Mutating a minibinder against a Nitrospirota response regulator

The surface this binder covered was a mostly helical patch on a response regulator from a Nitrospirota bacterium, with leucine, valine and methionine side chains in the middle and charged residues around the rim. All structures and binding effects here were predicted by computer, and none was measured in a lab.

Target (possibly one domain of the protein): MPWHRSCSSDCMMQGENVKRRSPTNALVIDAHSDIREVLSDMLRHEGYRVKAVGSGAEGLRQVMQDHYEVALLDIRLPDLDGPSVLRVMRELDPSLPIIVLTGYATVENTMKTRVKSAFAHLTKPYNQEEIKTILRRAVGVNRLAEKCEQVRSAAQRWQIG

Starting binder, 89 residues: MSGEEVVEKFLKIFEEVLKIYLKEKKIDLEDEKFLKKFNRIMNLAKEKAEKKFSGKEYTKKEATKEIREFNSEVFDEFQEMIEENEKNN

Modelled complex:
Amino acid sequence: MPWHRSCSSDCMMQGENVKRRSPTNALVIDAHSDIREVLSDMLRHEGYRVKAVGSGAEGLRQVMQDHYEVALLDIRLPDLDGPSVLRVMRELDPSLPIIVLTGYATVENTMKTRVKSAFAHLTKPYNQEEIKTILRRAVGVNRLAEKCEQVRSAAQRWQIG
Amino acid sequence: MSGEEVVEKFLKIFEEVLKIYLKEKKIDLEDEKFLKKFNRIMNLAKEKAEKKFSGKEYTKKEATKEIREFNSEVFDEFQEMIEENEKNN
Repeated sequence: MPWHRSCSSDCMMQGENVKRRSPTNALVIDAHSDIREVLSDMLRHEGYRVKAVGSGAEGLRQVMQDHYEVALLDIRLPDLDGPSVLRVMRELDPSLPIIVLTGYATVENTMKTRVKSAFAHLTKPYNQEEIKTILRRAVGVNRLAEKCEQVRSAAQRWQIG
Repeated sequence: MSGEEVVEKFLKIFEEVLKIYLKEKKIDLEDEKFLKKFNRIMNLAKEKAEKKFSGKEYTKKEATKEIREFNSEVFDEFQEMIEENEKNN
């Protein structure tokens, strides 16, 4: 079969990405374009394939259309209930670890309860090393969770769903 | 999972996605005219889900994937209906 000659420059141009790309897709949901750019650049530098969107509805559509291994969600979405977006994302893909980003920490107790299903919570301004560490943990936990997935579903886990 | 259980779960998720979308678009659900449209959309979504899933069996993993993908398909169709303002096509 003629596979030898098809190793073209396109393949070579992305050889490093293919080699290090265990297709780690990341979704970024934040209404501020500047923040989306900063997060996207940092994530791409860490080897992620990034899709960044500006609204909760667009984020939900992305989860419906593609598989993501981690998501960053700014819970402060304009005119939207960010915790509800988090819950629906978890229902659409129970294996998706979601890191919640918030611009302030003066949130009432009801907000804390409503975002408990998130993998982690971060307050602005973000420390890049902290984000990188949490991302590695989220992806690592996700791969372990794949092995324990049957236990959770069998145990009638419903926290997200 | 029975196909009927898949329909129920699909509809719950679809309704939540739809409400988030409408709120983001600042569409007033207290408007009597729009509430009728919302209910019509939910009935059509139910009909489509029943046609697709009823009478079949799914593993949990299959059901999750099917629900996610069909939500995307039906939501795209729904967006067109909202933009068309009641047109029957």

The binder's first helix lay across target Ala57, Leu60, Leu80, Val85, Val88 and Leu92, while its third helix covered target Arg61, Val63 and Met64. Each trial mutated the best binder so far, which I call the baseline. Mutations came in groups, so individual causes are inferences.

Trial 1, Lys12Arg+Asn71Ala+Ser72Phe, sharply decreased predicted affinity. Binder Lys12 had only grazed target Glu91, but Asn71 and Ser72 both sat against target Met64. The variant had no reliable pose; crowding by the phenylalanine ring is one possible reason.

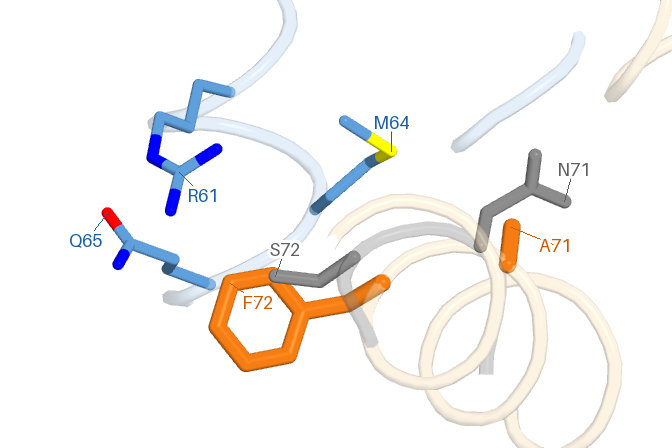
Ser72Phe and Asn71Ala near target Arg61, Met64 and Gln65, with old side chains gray, new ones orange and target residues blue. These views use one predicted model apiece and draw its polar contacts as dashes; some don't hold up in repeat predictions, and the text doesn't count them.

In trial 2, Glu24Val+Arg68Asn, computed binding went far down. Binder Glu24, on the first helix, had hydrogen bonded to target Ser55 and the backbone of Gly56 and Ala57. Arg68, on the third, had lain against target Val63, Met64 and Leu92. Valine cannot make those bonds and asparagine lacks arginine's reach, which may be why the complex could not be modelled confidently.

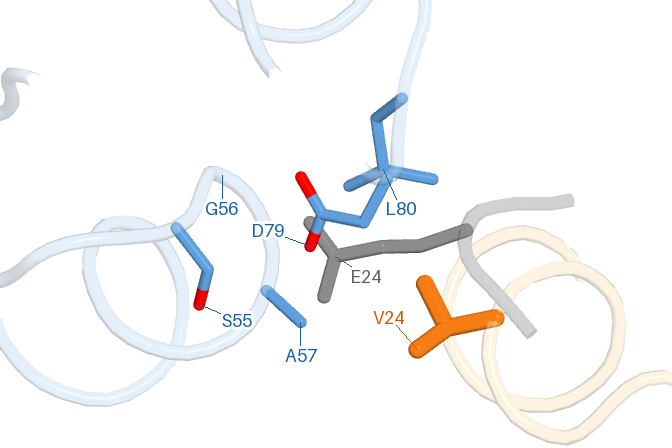
Glu24Val beside target Ser55, Gly56, Ala57 and Leu80.

Trial 3, Glu24Gln+Arg68Glu, was expected to hurt badly. Again no dependable pose emerged. Glutamine keeps glutamate's length but loses the charge that suits backbone NH groups at a helix start, as at target Gly56 and Ala57. Glutamate at binder position 68 also brought negative charge toward target Asp93.

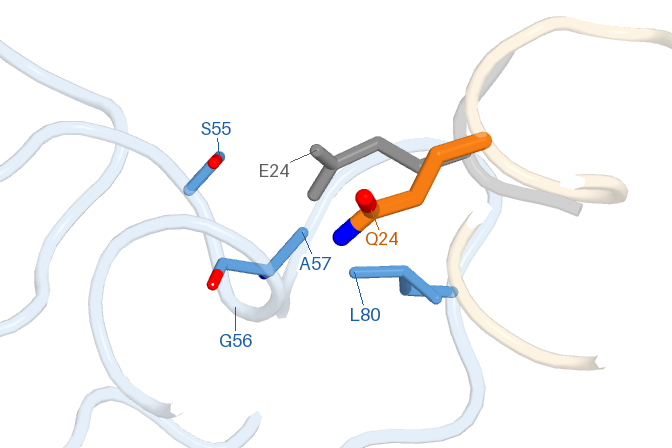
Glu24Gln overlaid on the baseline pose, near target Ser55, Gly56 and Ala57.

With Val17Tyr+Lys26Tyr+Phe75Gln in trial 4, predicted affinity decreased steeply. The binder's placement became uncertain. The mutations removed Lys26's salt bridge to target Asp79 and the ring resting on target Arg61, and put a bulky tyrosine where Val17 had just brushed target Leu60, Met64 and Val88.

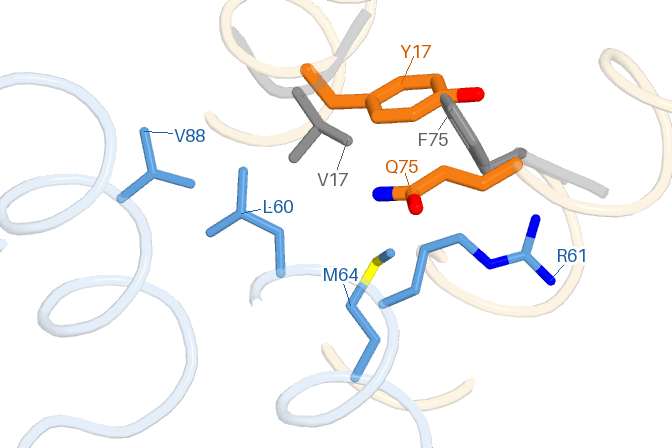
Val17Tyr and Phe75Gln overlaid on the baseline pose, near target Leu60, Arg61, Met64 and Val88.

Trial 5, Arg68Lys+Asn89Asp, increased predicted affinity and became the baseline. Arg68 had hydrogen bonded to the target's Leu92 backbone. Lysine bonded to the Val63 backbone instead, still touched Met64 and Leu92, and added a salt bridge to Asp93. Elsewhere, binder Lys23 picked up target Leu80, and Phe75 picked up Met64. Binder residue 89 had no lasting target contact in either form, making lysine the likelier contributor.

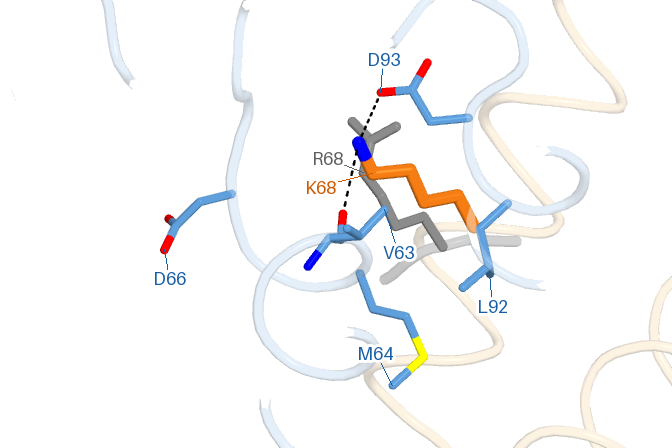
Arg68Lys among target Val63, Met64, Leu92 and Asp93.

Ile13Asp+Thr64Trp, trial 6, sent computed binding far down. Binder Ile13 had rested on target Glu91 and Leu92, and binder Thr64 on target Pro94. No convincing pose remained. Aspartate would suit neither a leucine nor another acid, and tryptophan may have been too large.

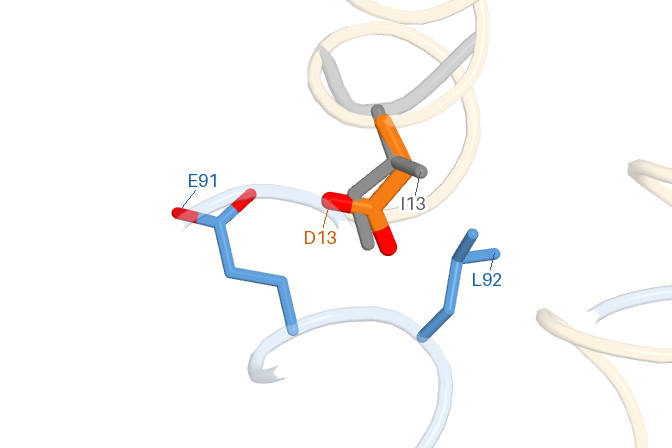
Ile13Asp overlaid on the baseline pose, beside target Glu91 and Leu92.

Trial 7 tested Ile20Val+Lys68Glu, and predicted affinity decreased greatly. The pose was unresolved. Binder Ile20 had nestled among target Ala57, Leu60, Leu80 and Val85, a space valine would fill less well. Glutamate at 68 probably turned the attraction to target Asp93 into repulsion.

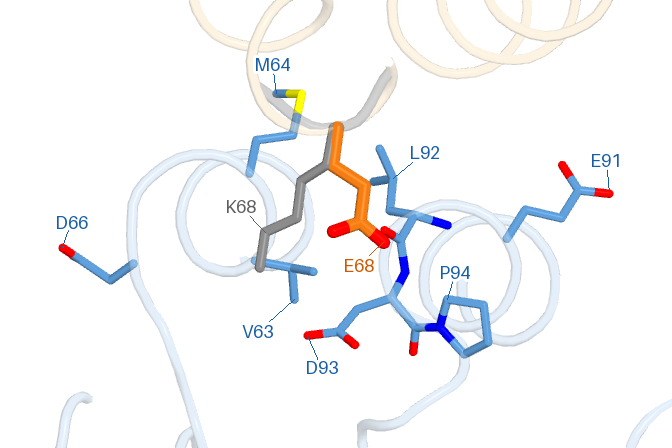
Lys68Glu overlaid on the baseline pose, near target Val63, Met64, Asp66 and Asp93.

Trial 8, Phe70Leu+Glu77Leu, was expected to help, and both mutations were carried forward. Neither third-helix position touched the target consistently before or after, although binder Asn71 gained contact with target Leu92. The contacts do not really explain the gain; leucine may have favored the binder's own helical fold.

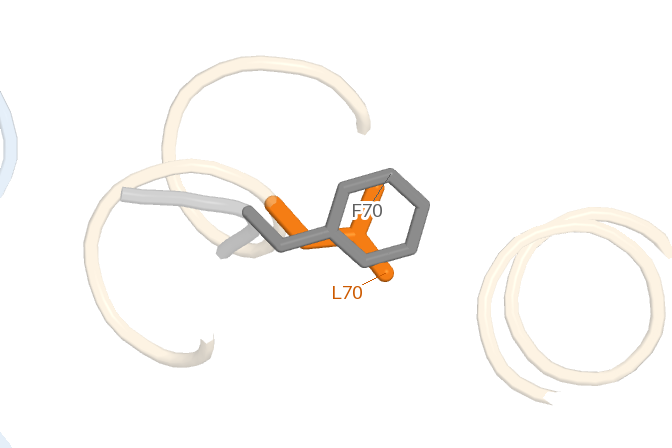
Phe70Leu, with no target residue near enough to draw.

Computed binding went down heavily in trial 9, Glu24Ile+Lys61Arg. Isoleucine kept Glu24's contact with target Ala57 and Leu80 but lost its hydrogen bonds, and binder Ile20, Tyr21 and Lys23 each lost some packing. The new arginine only skimmed target Glu149 and Gln150. Nonpolar contact at position 24 seemed insufficient by itself.

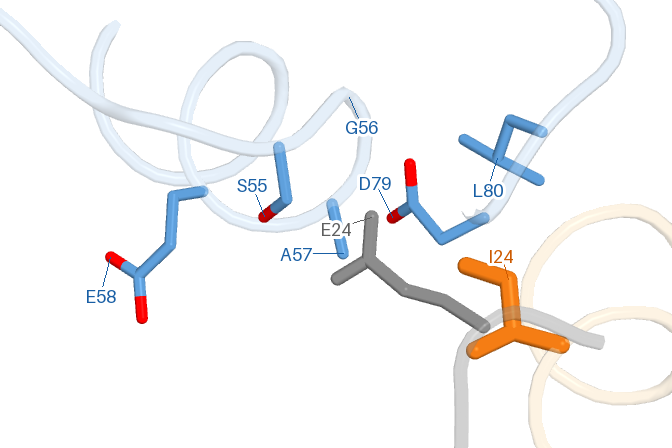
Glu24Ile near target Ser55, Gly56, Ala57 and Leu80.

For trial 10, Lys9Arg+Asn71Ala+Asp76Asn, predicted affinity increased, giving a new baseline. Binder Arg9 reached the backbone of target Glu91, where lysine had made no stable contact. Ala71 kept target Met64 but gave up Leu92. Asp76 had been hydrogen bonding to target Gln65, whereas Asn76 bonded to Arg61. Binder Val17 also settled against target Met64, and binder Thr64 against Asp93. No mutation can take sole credit, but Ala71's presence here casts more suspicion on Ser72Phe in trial 1.

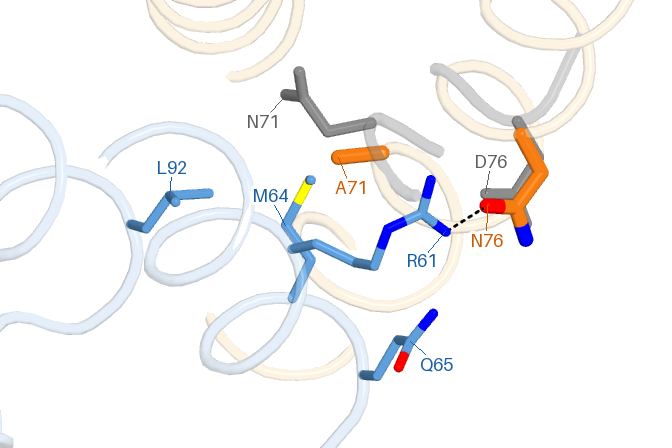
Asn71Ala and Asp76Asn near target Arg61, Met64, Gln65 and Leu92.

Trial 11, Glu24Asp+Gln79Asn, was expected to hurt a great deal. Each side chain lost a carbon. Binder Asp24 still touched target Ala57 but made none of glutamate's hydrogen bonds, and Asn79 lost glutamine's bond to target Arg61. Binder Arg9's bond went too, as did packing on target Leu80. Keeping the chemistry without the reach appeared inadequate.

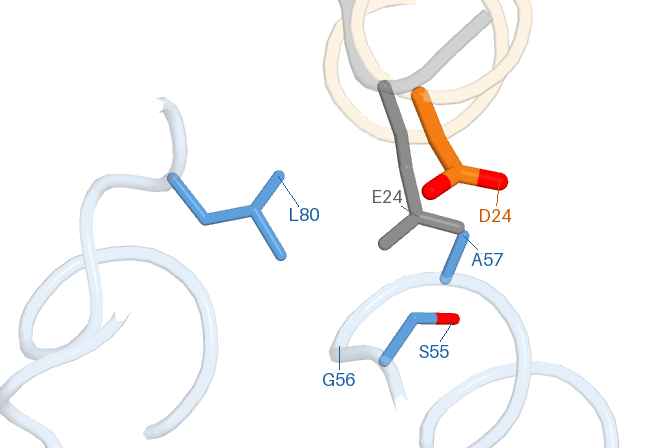
Glu24Asp beside target Ser55, Gly56, Ala57 and Leu80.

A large decrease in predicted affinity followed Val17Met+Ala71Leu+Asn76Asp in trial 12. Binder Met17 added contact with target Val88, and Asp76 formed a salt bridge to target Arg61. However, Leu71 hardly met target Met64, Ile13 lost Leu92, and Ile20 lost Leu60 and Val88. The larger side chains may have displaced their neighbors.

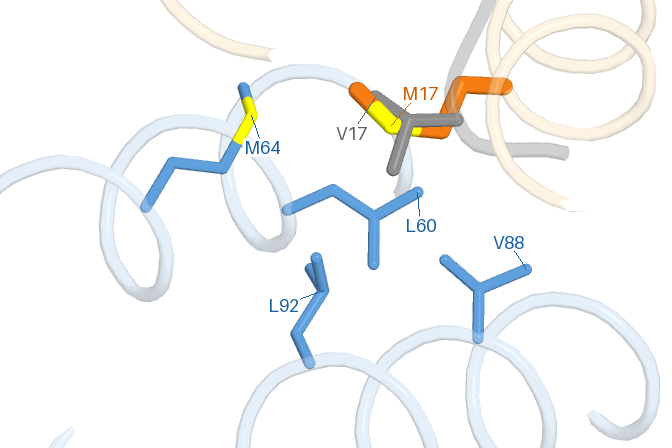
Val17Met among target Leu60, Met64, Val88 and Leu92.

In trial 13, Thr64Asp+Ser72Glu, computed binding went down. Binder residue 64 shifted from target Asp93 to Pro94, while Glu72 kept target Met64 and added Gln65. An extra acid near target Asp93 may have been the cost.

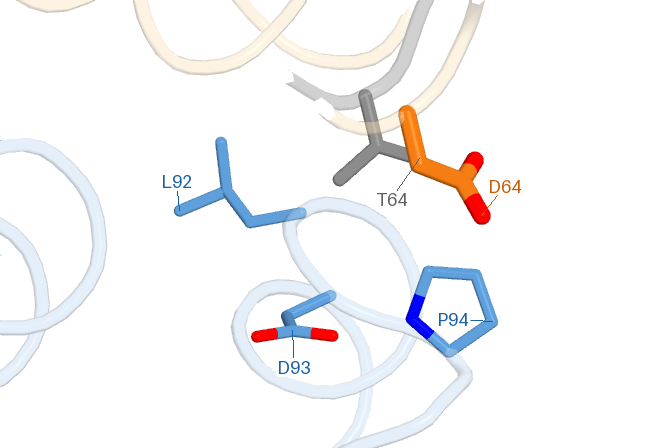
Thr64Asp near target Leu92, Asp93 and Pro94.

Lys26Ile+Phe75Val, trial 14, was expected to hurt severely. Isoleucine in the binder's loop gave up the salt bridge to target Asp79. Valine kept target Met64 but no longer reached Arg61, whose long side chain suits an aromatic neighbor. Binder Glu24 also lost its bond to target Ser55, and Ile20 and Lys23 lost packing, suggesting a wider loosening.

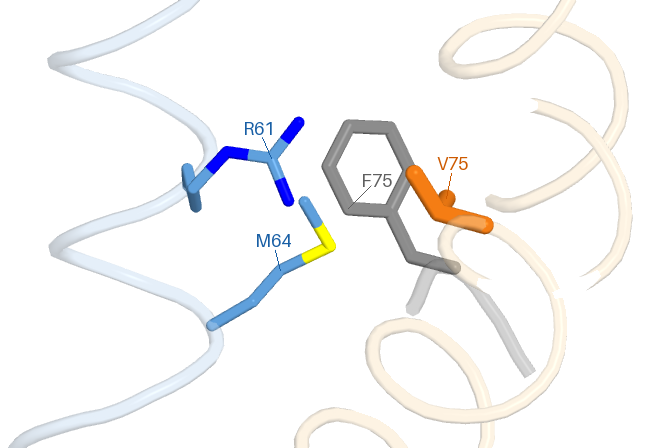
Phe75Val beside target Arg61 and Met64.

Predicted affinity decreased in trial 15, Glu24Ser+Lys61Tyr. Serine retained only target Leu80 of glutamate's partners, and the tyrosine scarcely reached target Glu149. Binder Lys26's salt bridge and Glu16's contact with target Val88 also disappeared. The lost bonds fit a decline, though the contacts do not explain why it was milder than with other replacements for Glu24.

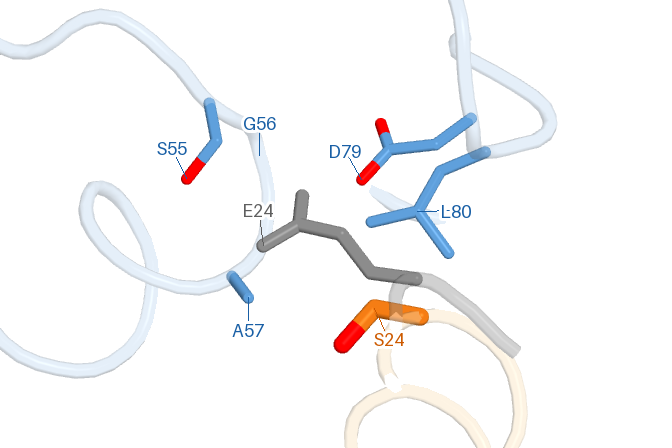
Glu24Ser near target Ser55, Gly56, Ala57, Asp79 and Leu80.

Trial 16 introduced Lys23Tyr+Thr64His, and computed binding went down sharply. Binder residue 23 moved from target Leu80 to Asp79, and residue 64 from target Asp93 to Pro94. Binder Arg9 lost its backbone bond, and Asn76 traded target Arg61 for Gln65. The rings may have fitted these edges poorly.

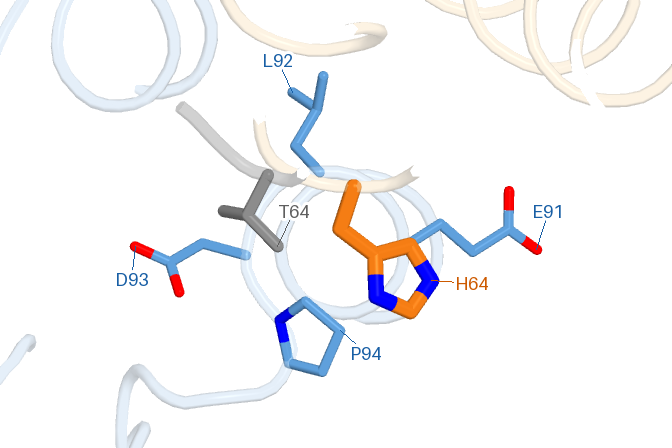
Thr64His near target Glu91, Leu92, Asp93 and Pro94.

Glu24Arg+Lys68Tyr+Asn76His in trial 17 greatly decreased predicted affinity. No trustworthy pose was found. Arginine reversed the charge facing the helix start at target Gly56, tyrosine removed the positive charge serving target Asp93, and histidine replaced a hydrogen bond partner of target Arg61.

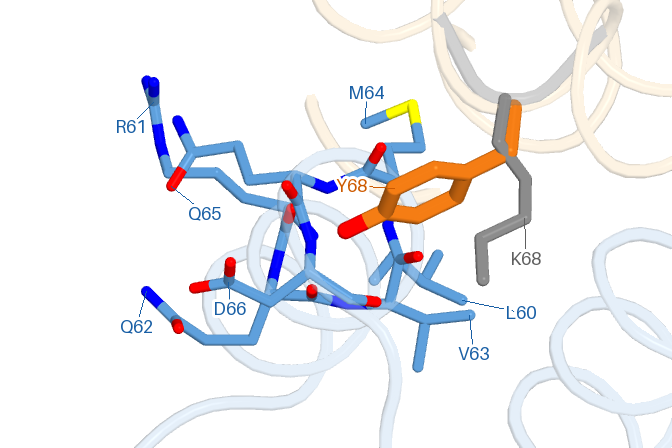
Lys68Tyr overlaid on the baseline pose, near target Val63, Met64 and Asp66.

Trial 18, Val17Ala+Phe34Lys, was expected to hurt. Alanine made only glancing contact where valine had sat against target Met64, and binder Glu16 lost target Val88. Position 34, on the binder's second helix, had no regular target contact either way, but lysine there may have disturbed the fold.

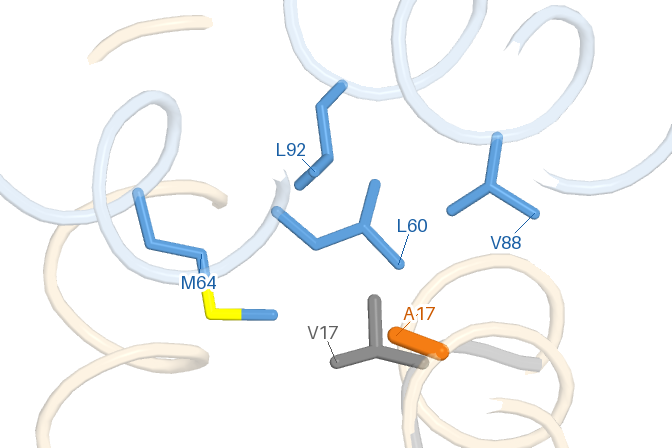
Val17Ala among target Leu60, Met64, Val88 and Leu92.

The best design overall was therefore the one from trial 10, carrying Lys9Arg+Arg68Lys+Phe70Leu+Asn71Ala+Asp76Asn+Glu77Leu+Asn89Asp. Its predicted affinity was far above the starting binder's, and its interface was modelled with confidence.

Final binder: MSGEEVVERFLKIFEEVLKIYLKEKKIDLEDEKFLKKFNRIMNLAKEKAEKKFSGKEYTKKEATKEIKELASEVFNLFQEMIEENEKND

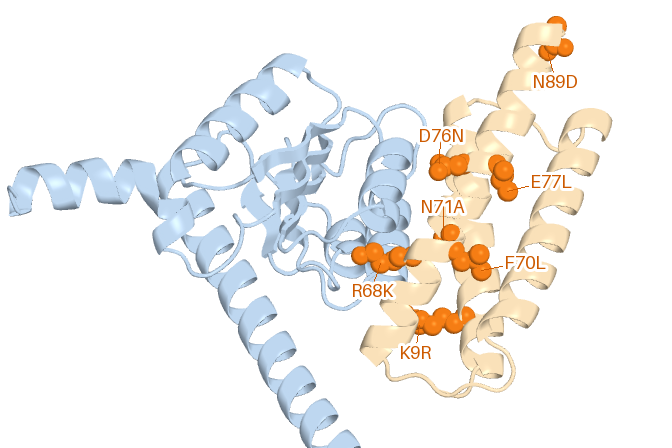
The final complex, with the target pale blue, the binder pale orange and side chains that differ from the start as orange spheres.

For this target, the predictions favored a closely fitted nonpolar center: binder Ile13 on target Leu92, Ile20 among Leu60, Leu80, Val85 and Val88, and Val17, small residues at 71 and 72, and Phe75 around target Met64.

At the rim, they favored glutamate at binder position 24 for target Ser55 and the adjoining backbone, and lysine at 68 for target Asp93 and the backbone of Val63 and Asp66. The best design also paired binder Lys26 with target Asp79, Glu16 with Arg87, Arg9 with the Glu91 backbone, Lys23 with Leu80, and Asn76 and Gln79 with Arg61.

The predictions argued against replacing Glu24, putting acids at binder positions 13, 64 or 68, adding bulk at 17, 64, 71 or 72, and shrinking 17, 20, 75 or 79. Since each of those changes was tested alongside others, the evidence was strongest where the pattern recurred, at positions 24 and 68.